# Antibody Fv variants against a Fibrobacter DeoR-like protein

The target was a DeoR-like helix-turn-helix domain-containing protein from Fibrobacter.

Target sequence: MAKKRSENVPINVLINVPIKDRQKKIIAAISKDAYASAQKLAEKFGVTEKTIRRDLQLLKQQNIITRVGANKNGYWKVN

Starting Fv, with heavy (HC) and light (LC) chains each numbered sequentially: VH: QVQLVQSGAEVKKPGASVKVSCKASGYNISQGTLNWMRQAPGQGLEWMGWIFKKIDLETYADKFQGRVTFTLDTSISTAYMELSRLRSDDTAVYYCAREDTSLGYPLLVYWGQGTLVTVSS VL: DVVMTQSPLSLPVTLGQPASISCRSSQSKLYGHGFKELHWYLQKPGQSPQLLIYLISNRYSGVPDRFSGSGSGTDFTLKISRVEAEDVGVYYCMQNLQTPYTFGQGTKLEIK

Modelled complex:
């Protein structure tokens, strides 16, 4: 019988993923500089822009930050 | 209905510490930022910082960095602000306040009643 | 830090007359975007502050329509079309775009 370990992961694991140290620092950075770009954050933390965008989307999904304004010209606000 | 109830007035000597409590009801105190402000007699409002317990993050205004500590006990839905090495110019009413996000932007809508802290020799 | 500067700091008004309060921010733009995270609070005597106007011009729930907010760039205005006795207190503009969040010095409105 094949193991279905990935299908047995509780659905709330995605909602309650522990916040990484980098993600806390991203929150602190955007609270002080509302229009910090993903590029600026990526350079600051030594990761790719894709990693930063992934971090921000996870934080949004957990209701930690809110997108304010348009996708291009908006910013992230800490809740 | 959201409510924030603060501890009673305190009188302190210079050099002491004070710990003000803020008990929340009607919402989960760990969700979103809980902000602290103060207001010296006859003067304006001053933001001190916030605590976001869900993510274990505190932010303090530079003026208070190193003297103020925010904590939160989720089991009794109570936040605390502790200010150390008190000076006479720390005499103020201290407020806790919670941001409401229901209007699509976080706004300081819910305020405690305030706690007078008097620092005198 | 964004500094918010109010004028006047003291505003005696006759009942039934209009009142106007100015607030100016030390920053007009951030990365080409207008500064819109400007709110107005009223602190009535002996009370905690209460939200009146958010995001420049939106009245909070329960706020009478004699209160209006306007402005752009660095200059913002709160107007009361006809002052009533219950309007007495200190008015603050406030920004929460970036930390530290900052308030104006306050404008004390009194009935003369």
């Amino acid at each position: 019988m094949a193991k279905k370990r990935s299908e047995n992961v509780p659905i709330n694991v995605l909602i309650n993923v522990p916040i990484k140290d980098r993600q806390k620092k991203i929150i602190a950075a955007i609270s002080k500089d509302a229009y910090a770009s993903a590029q600026k954050l990526a350079e600051k933390f030594g990761v790719t822009e894709k990693t930063i965008r992934r971090d921000l989307q996870l934080l949004k999904q957990q209701n930690i930050i809110t997108r304010v304004g348009a996708n291009k010209n908006g910013y992230w606000k800490v809740n | 209905q959201v409510q924030l109830v603060q501890s009673g007035a305190e009188v302190k000597k210079p050099g002491a510490s004070v710990k003000v409590s803020c008990k929340a009801s009607g919402y989960n105190i760990s969700q979103g930022t809980l902000n602290w402000m103060r207001q010296a007699p006859g003067q304006g409002l001053e933001w001190m910082g916030w605590i976001f317990k869900k993510i274990d993050l505190e932010t303090y205004a530079d003026k208070f960095q190193g003297r103020v500590t925010f904590t939160l006990d989720t089991s009794i839905s109570t936040a605390y602000m502790e200010l150390s090495r008190l000076r006479s110019d720390d005499t103020a009413v201290y407020y806790c306040a919670r941001e409401d996000t229901s209007l699509g932007y976080p706004l300081l809508v819910y305020w405690g009643q305030g706690t007078l802290v008097t620092v005198s020799s | 830090d964004v500094v918010m500067t109010q004028s006047p700091l003291s505003l005696p008004v006759t009942l039934g007359q209009p009142a106007s309060i100015s607030c100016r921010s030390s920053q007009s733009k951030l990365y080409g975007h207008g500064f819109k995270e400007l709110h107005w609070y009223l602190q009535k005597p002996g009370q905690s502050p209460q939200l009146l106007i958010y995001l420049i011009s939106n009245r909070y729930s329960g706020v009478p329509d004699r209160f209006s907010g306007s402005g752009s760039g660095t200059d913002f205005t709160l107007k009361i079309s006809r002052v009533e006795a219950e309007d007495v207190g200190v008015y603050y503009c406030m920004q929460n775009l970036q930390t530290p969040y900052t308030f104006g010095q306050g404008t004390k409105l009194e009935i003369k």

All structures and binding effects described here were computed, not measured.

## Round 1

The HC replacements were I to R at position 55 and Y to E at position 105. I55 had touched target I19, I27 and I64, and Y105 target V68 and K77. The predicted effect was negative, and the start remained the running best. The pose shifted: R55 hydrogen-bonded to the target Q62 backbone but left I19 and I27, while E105 formed a salt bridge with K77 but left V68. The polar gains probably did not repay the lost hydrophobic contact.

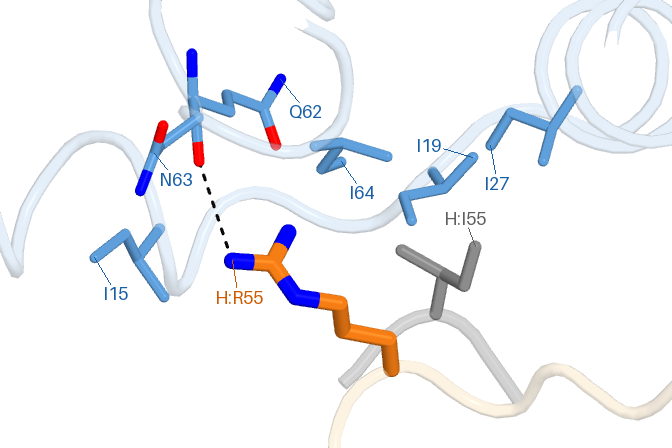
HC I to R at position 55 (old side chain gray, new orange), with target I19, I27, Q62 and I64 in blue. Throughout, dashed lines are the polar contacts of just the one model drawn; a bond that most other predictions lack is treated as absent in the text.

## Round 2

HC I55, against target I19, I27 and I64, was replaced alone: I to V at position 55. This was predicted to improve binding and became the running best. Valine kept those neighbors, and HC D56 gained a salt bridge with target K24. A smaller hydrophobic side chain may have let the loop settle better.

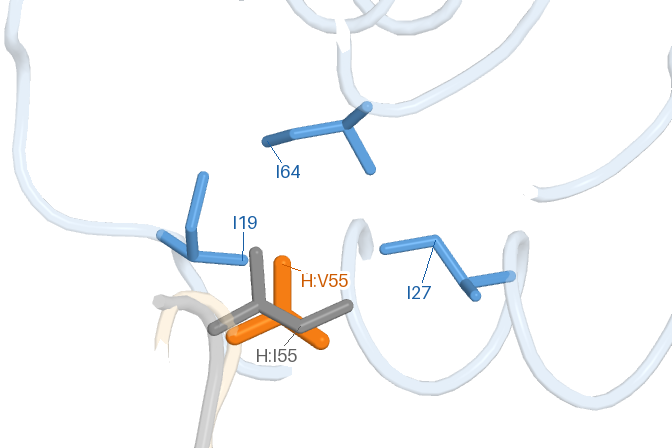
HC I to V at position 55, with target I19, I27 and I64.

## Round 3

HC Y to V at position 105 accompanied LC Y to N at position 31. The HC tyrosine had contacted target V68 and K77, the LC tyrosine target Y35. The predicted effect was positive, and both were carried forward. V105 retained V68, N31 hydrogen-bonded to target D33, and LC E37 gained contact with K77. Less bulk near K77 may have helped, but neither replacement was isolated.

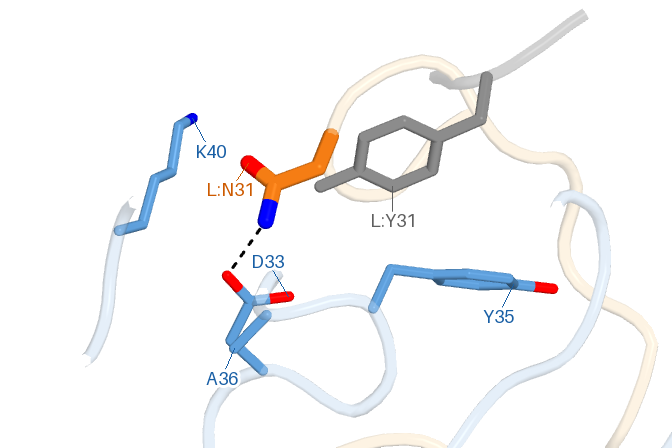
LC Y to N at position 31, old binder overlaid on the new pose, with target D33 and Y35.

## Round 4

The HC received E to D at position 99 and G to R at position 104. E99 had grazed target V78 and N79, and G104 target T66 and V68. Predicted binding was about the same, so neither was kept. D99 had no stable partner and R104 only brushed T66, suggesting peripheral positions.

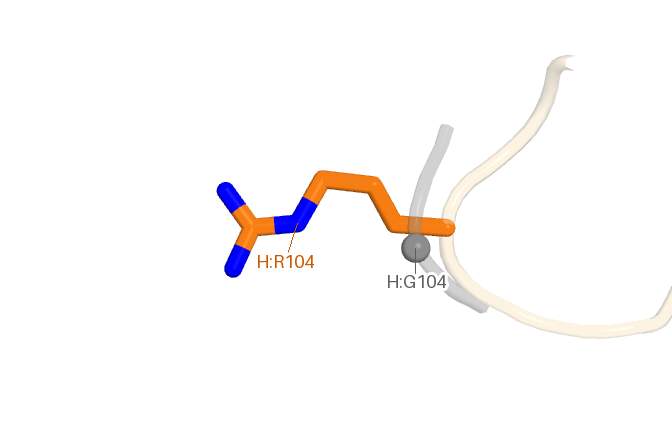
HC G to R at position 104, with no target residue near enough to draw.

## Round 5

This round combined HC K to Q at position 54 with HC E to P at position 99. K54 had hydrogen-bonded to the target Q62 backbone and touched I64; E99 had skimmed target V78 and N79. The pair was predicted to improve binding and joined the running best. Both new residues made only marginal contact, which left the gain unexplained.

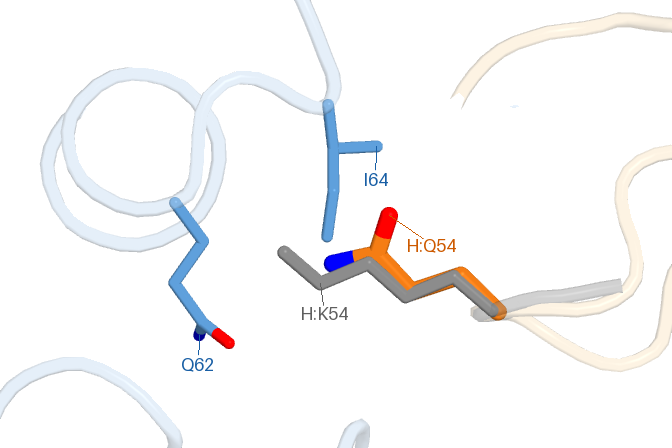
HC K to Q at position 54, with target Q62 and I64.

## Round 6

LC K to N at position 36 replaced a lysine lying against target Y75. The predicted effect was neutral, and lysine stayed. Asparagine held that contact and added a hydrogen bond to Y75, perhaps merely replacing one to water.

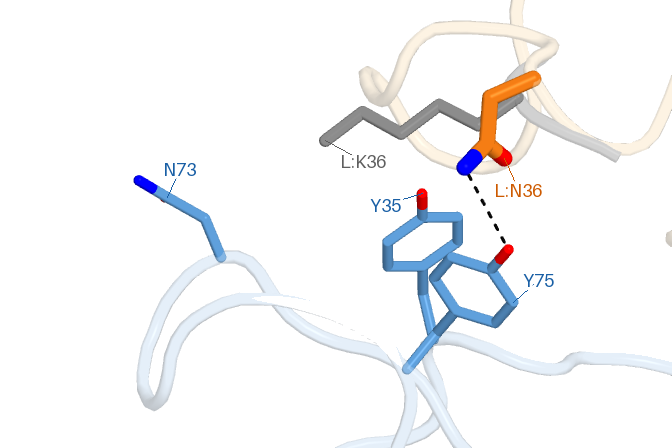
LC K to N at position 36, with target Y35, N73 and Y75.

## Round 7

HC F to I at position 52 came with LC E to R at position 37. F52 had touched target I64 and V78; E37 had a hydrogen bond to target Y75 and a salt bridge with K77. The predicted effect was strongly negative, and both were dropped. I52 retained only I64, while R37 touched Y75 with neither polar bond. A positive charge near K77 was plausibly unfavorable, although either replacement could have contributed.

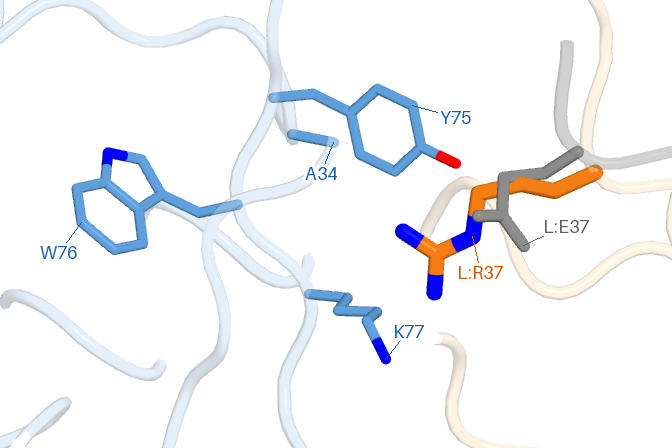
LC E to R at position 37, with target Y75 and K77.

## Round 8

The replacements were HC L to V at position 57 and LC L to I at position 97. L57 had met target I27 and A28, and L97 target A34, Y35 and Y75. Predicted binding hardly moved, and the running best stood. V57 touched target K24 instead, while I97 kept the same partners, suggesting tolerance for similar aliphatic side chains.

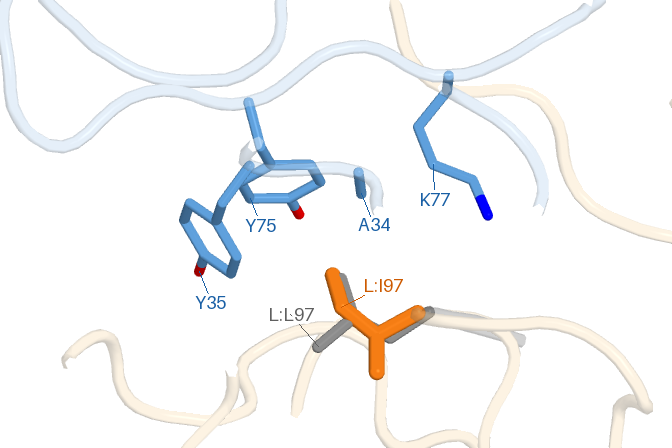
LC L to I at position 97, with target A34, Y35 and Y75.

## Round 9

HC T to H at position 33 altered a residue that rested on target N79 and hydrogen-bonded to its backbone. It was predicted to impair binding and was discarded. Histidine preserved the bond between backbones, but its side chain bonded to the target V78 backbone instead. The small threonine hydroxyl probably suited the target's chain end better.

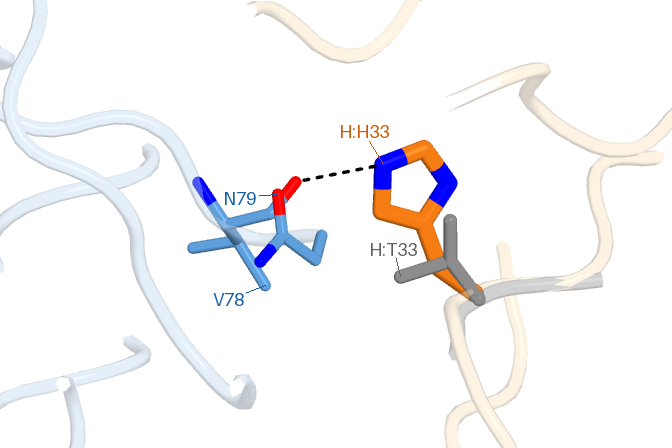
HC T to H at position 33, with target V78 and N79.

## Round 10

LC N to D at position 96 changed a residue whose backbone hydrogen-bonded to target K77. With predicted binding essentially unchanged, asparagine remained. Aspartate kept the bond and added a salt bridge to K77, possibly of little value because LC E37 already paired with that charge.

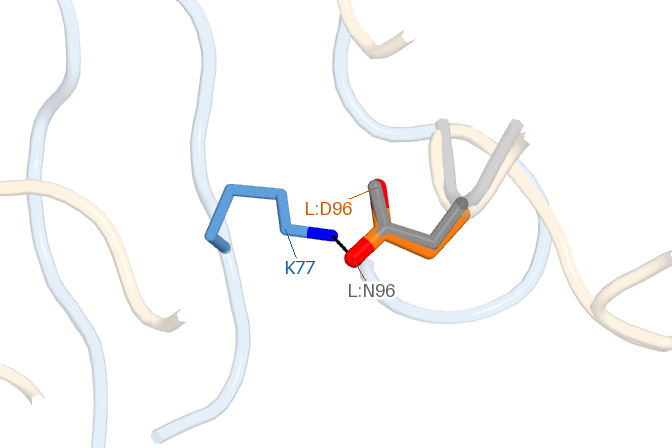
LC N to D at position 96, with target K77.

## Round 11

LC L to F at position 30 enlarged a side chain touching target Y35. The predicted effect was neutral, so leucine was retained. Phenylalanine also met Y35, and its ring apparently offered nothing extra.

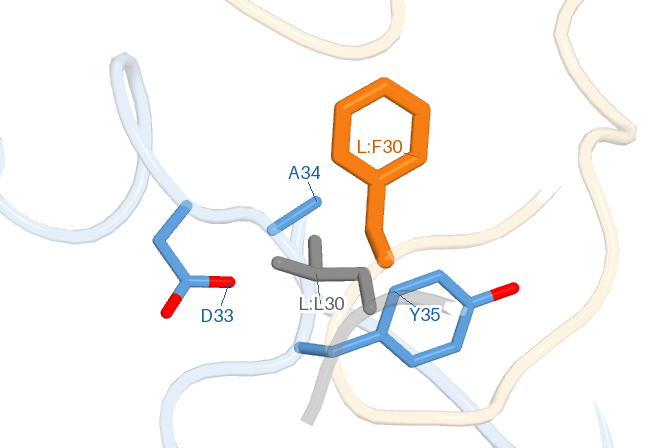
LC L to F at position 30, with target D33, A34 and Y35.

## Round 12

HC P to R at position 106 was paired with LC E to A at position 37. P106 had contacted target K77 and N79, and E37 had bonded to target Y75 and K77. Together they were predicted to impair binding greatly, and neither was kept. R106 hydrogen-bonded to target N63, T66 and N79, but A37 scarcely reached Y75, and LC N96 lost its bond to K77. As in round 7, losing the glutamate was a likely but unisolated cause.

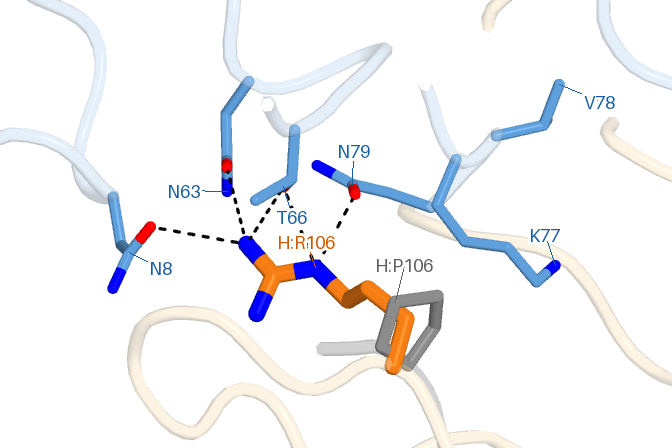
HC P to R at position 106, with target N63, T66, K77 and N79.

## Round 13

HC F to L at position 52 removed the ring beside target I64 and V78. Predicted binding stayed level, leaving the running best in place. Leucine only brushed target I27, I64 and V78, so close aromatic contact seemed dispensable. This pointed toward the LC replacement in round 7, though isoleucine need not behave like leucine.

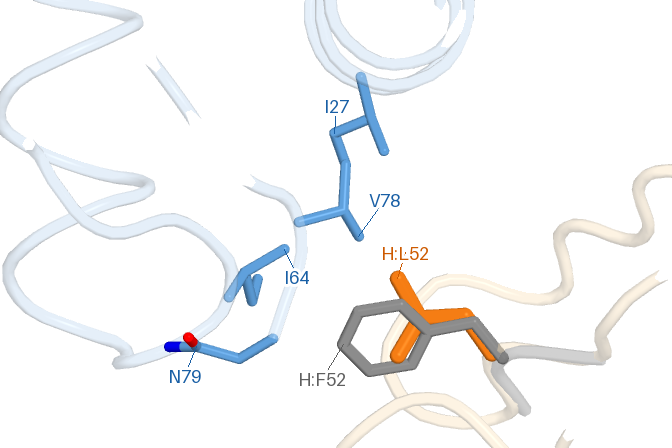
HC F to L at position 52, with target I27, I64 and V78.

## Round 14

HC V to K at position 55 accompanied LC T to K at position 99. V55 had touched target I19, I27 and I64; T99 had lain against target S31, their backbones hydrogen-bonded. A large negative effect was predicted, and both were dropped. K55 lost I19, and K99 had no lasting contact. Charge on a hydrophobic patch, loss of the S31 bond, or both could have been responsible.

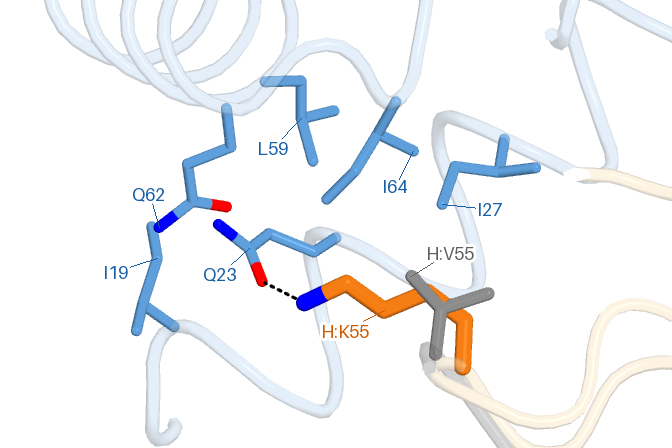
HC V to K at position 55, with target I19, I27 and I64.

## Round 15

This round joined HC T to L at position 101 with LC N to Y at position 31. T101 had touched target N79, and N31 had hydrogen-bonded to target D33. The predicted effect was neutral, and neither was adopted. L101 still met N79, while Y31 returned to target Y35. Barring compensation, this hinted that round 3 owed more to HC V105.

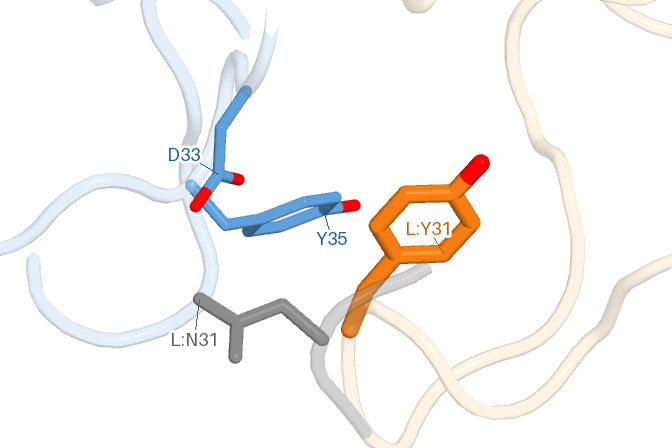
LC N to Y at position 31, with target D33 and Y35.

## Round 16

The LC received K to G at position 36 and N to S at position 96, which had contacted target Y75 and K77 respectively. No appreciable change was predicted, and the running best stood. G36 lost its contact, while S96 preserved the backbone bond to K77, suggesting neither original side chain was essential.

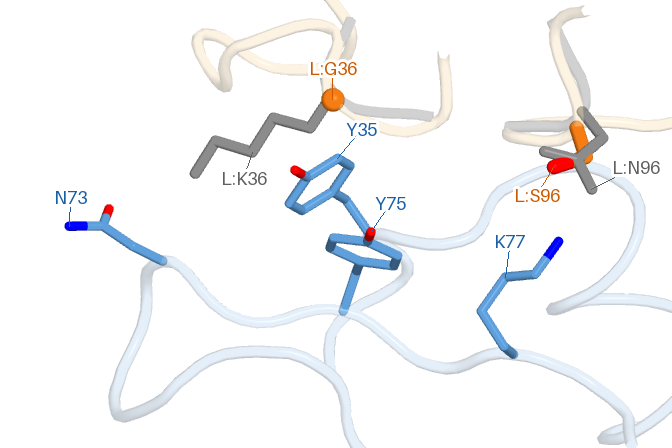
LC K to G at position 36 and N to S at position 96, with target Y75 and K77.

## Round 17

LC N to R at position 31 replaced the hydrogen-bond partner of target D33. Predicted binding was similar, so asparagine stayed. Arginine formed a salt bridge with D33 and touched target Y35 and K40, but repulsion from K40 may have offset any benefit.

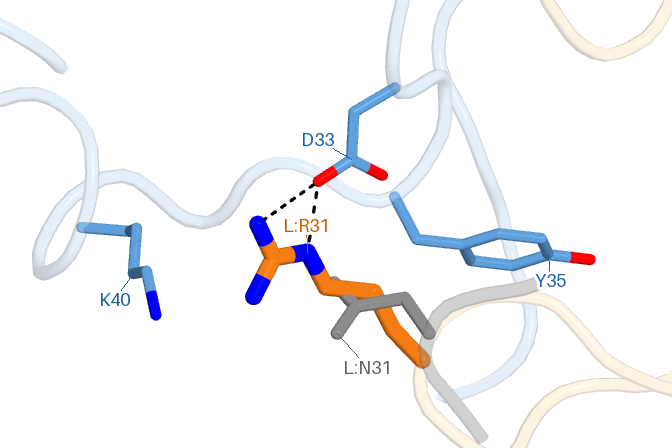
LC N to R at position 31, with target D33, Y35 and K40.

## The overall best design

The round 5 design ranked best and was predicted to bind far better than the start. It carried HC Q54, V55, P99 and V105, plus LC N31.

Its sequence: VH: QVQLVQSGAEVKKPGASVKVSCKASGYNISQGTLNWMRQAPGQGLEWMGWIFKQVDLETYADKFQGRVTFTLDTSISTAYMELSRLRSDDTAVYYCARPDTSLGVPLLVYWGQGTLVTVSS VL: DVVMTQSPLSLPVTLGQPASISCRSSQSKLNGHGFKELHWYLQKPGQSPQLLIYLISNRYSGVPDRFSGSGSGTDFTLKISRVEAEDVGVYYCMQNLQTPYTFGQGTKLEIK

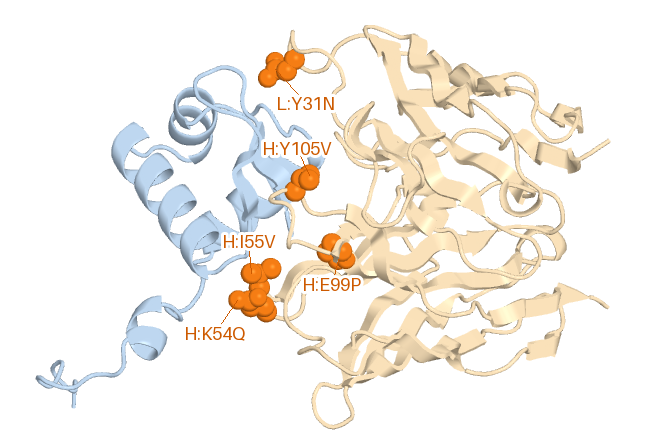
The whole final complex, target pale blue and binder pale orange, with side chains differing from the start as orange spheres.

## What the predictions favored

The predictions favored a compact hydrophobic residue at HC 55 against target I19, I27 and I64, and threonine over histidine at HC 33 beside target N79. Paired replacements suggested, less firmly, glutamate at LC 37 for target Y75 and K77, threonine at LC 99 against target S31, and valine at HC 105 against target V68. HC Q54 and P99 were favored together.

Similar hydrophobic side chains were tolerated at HC 52 and 57 and LC 30 and 97, while added polar bonds at LC 31, 36 and 96 brought no predicted gain. The designs to avoid were those that put a long, positively charged residue at HC 55, placed histidine at HC 33, or gave up LC E37, even when they gained hydrogen bonds elsewhere.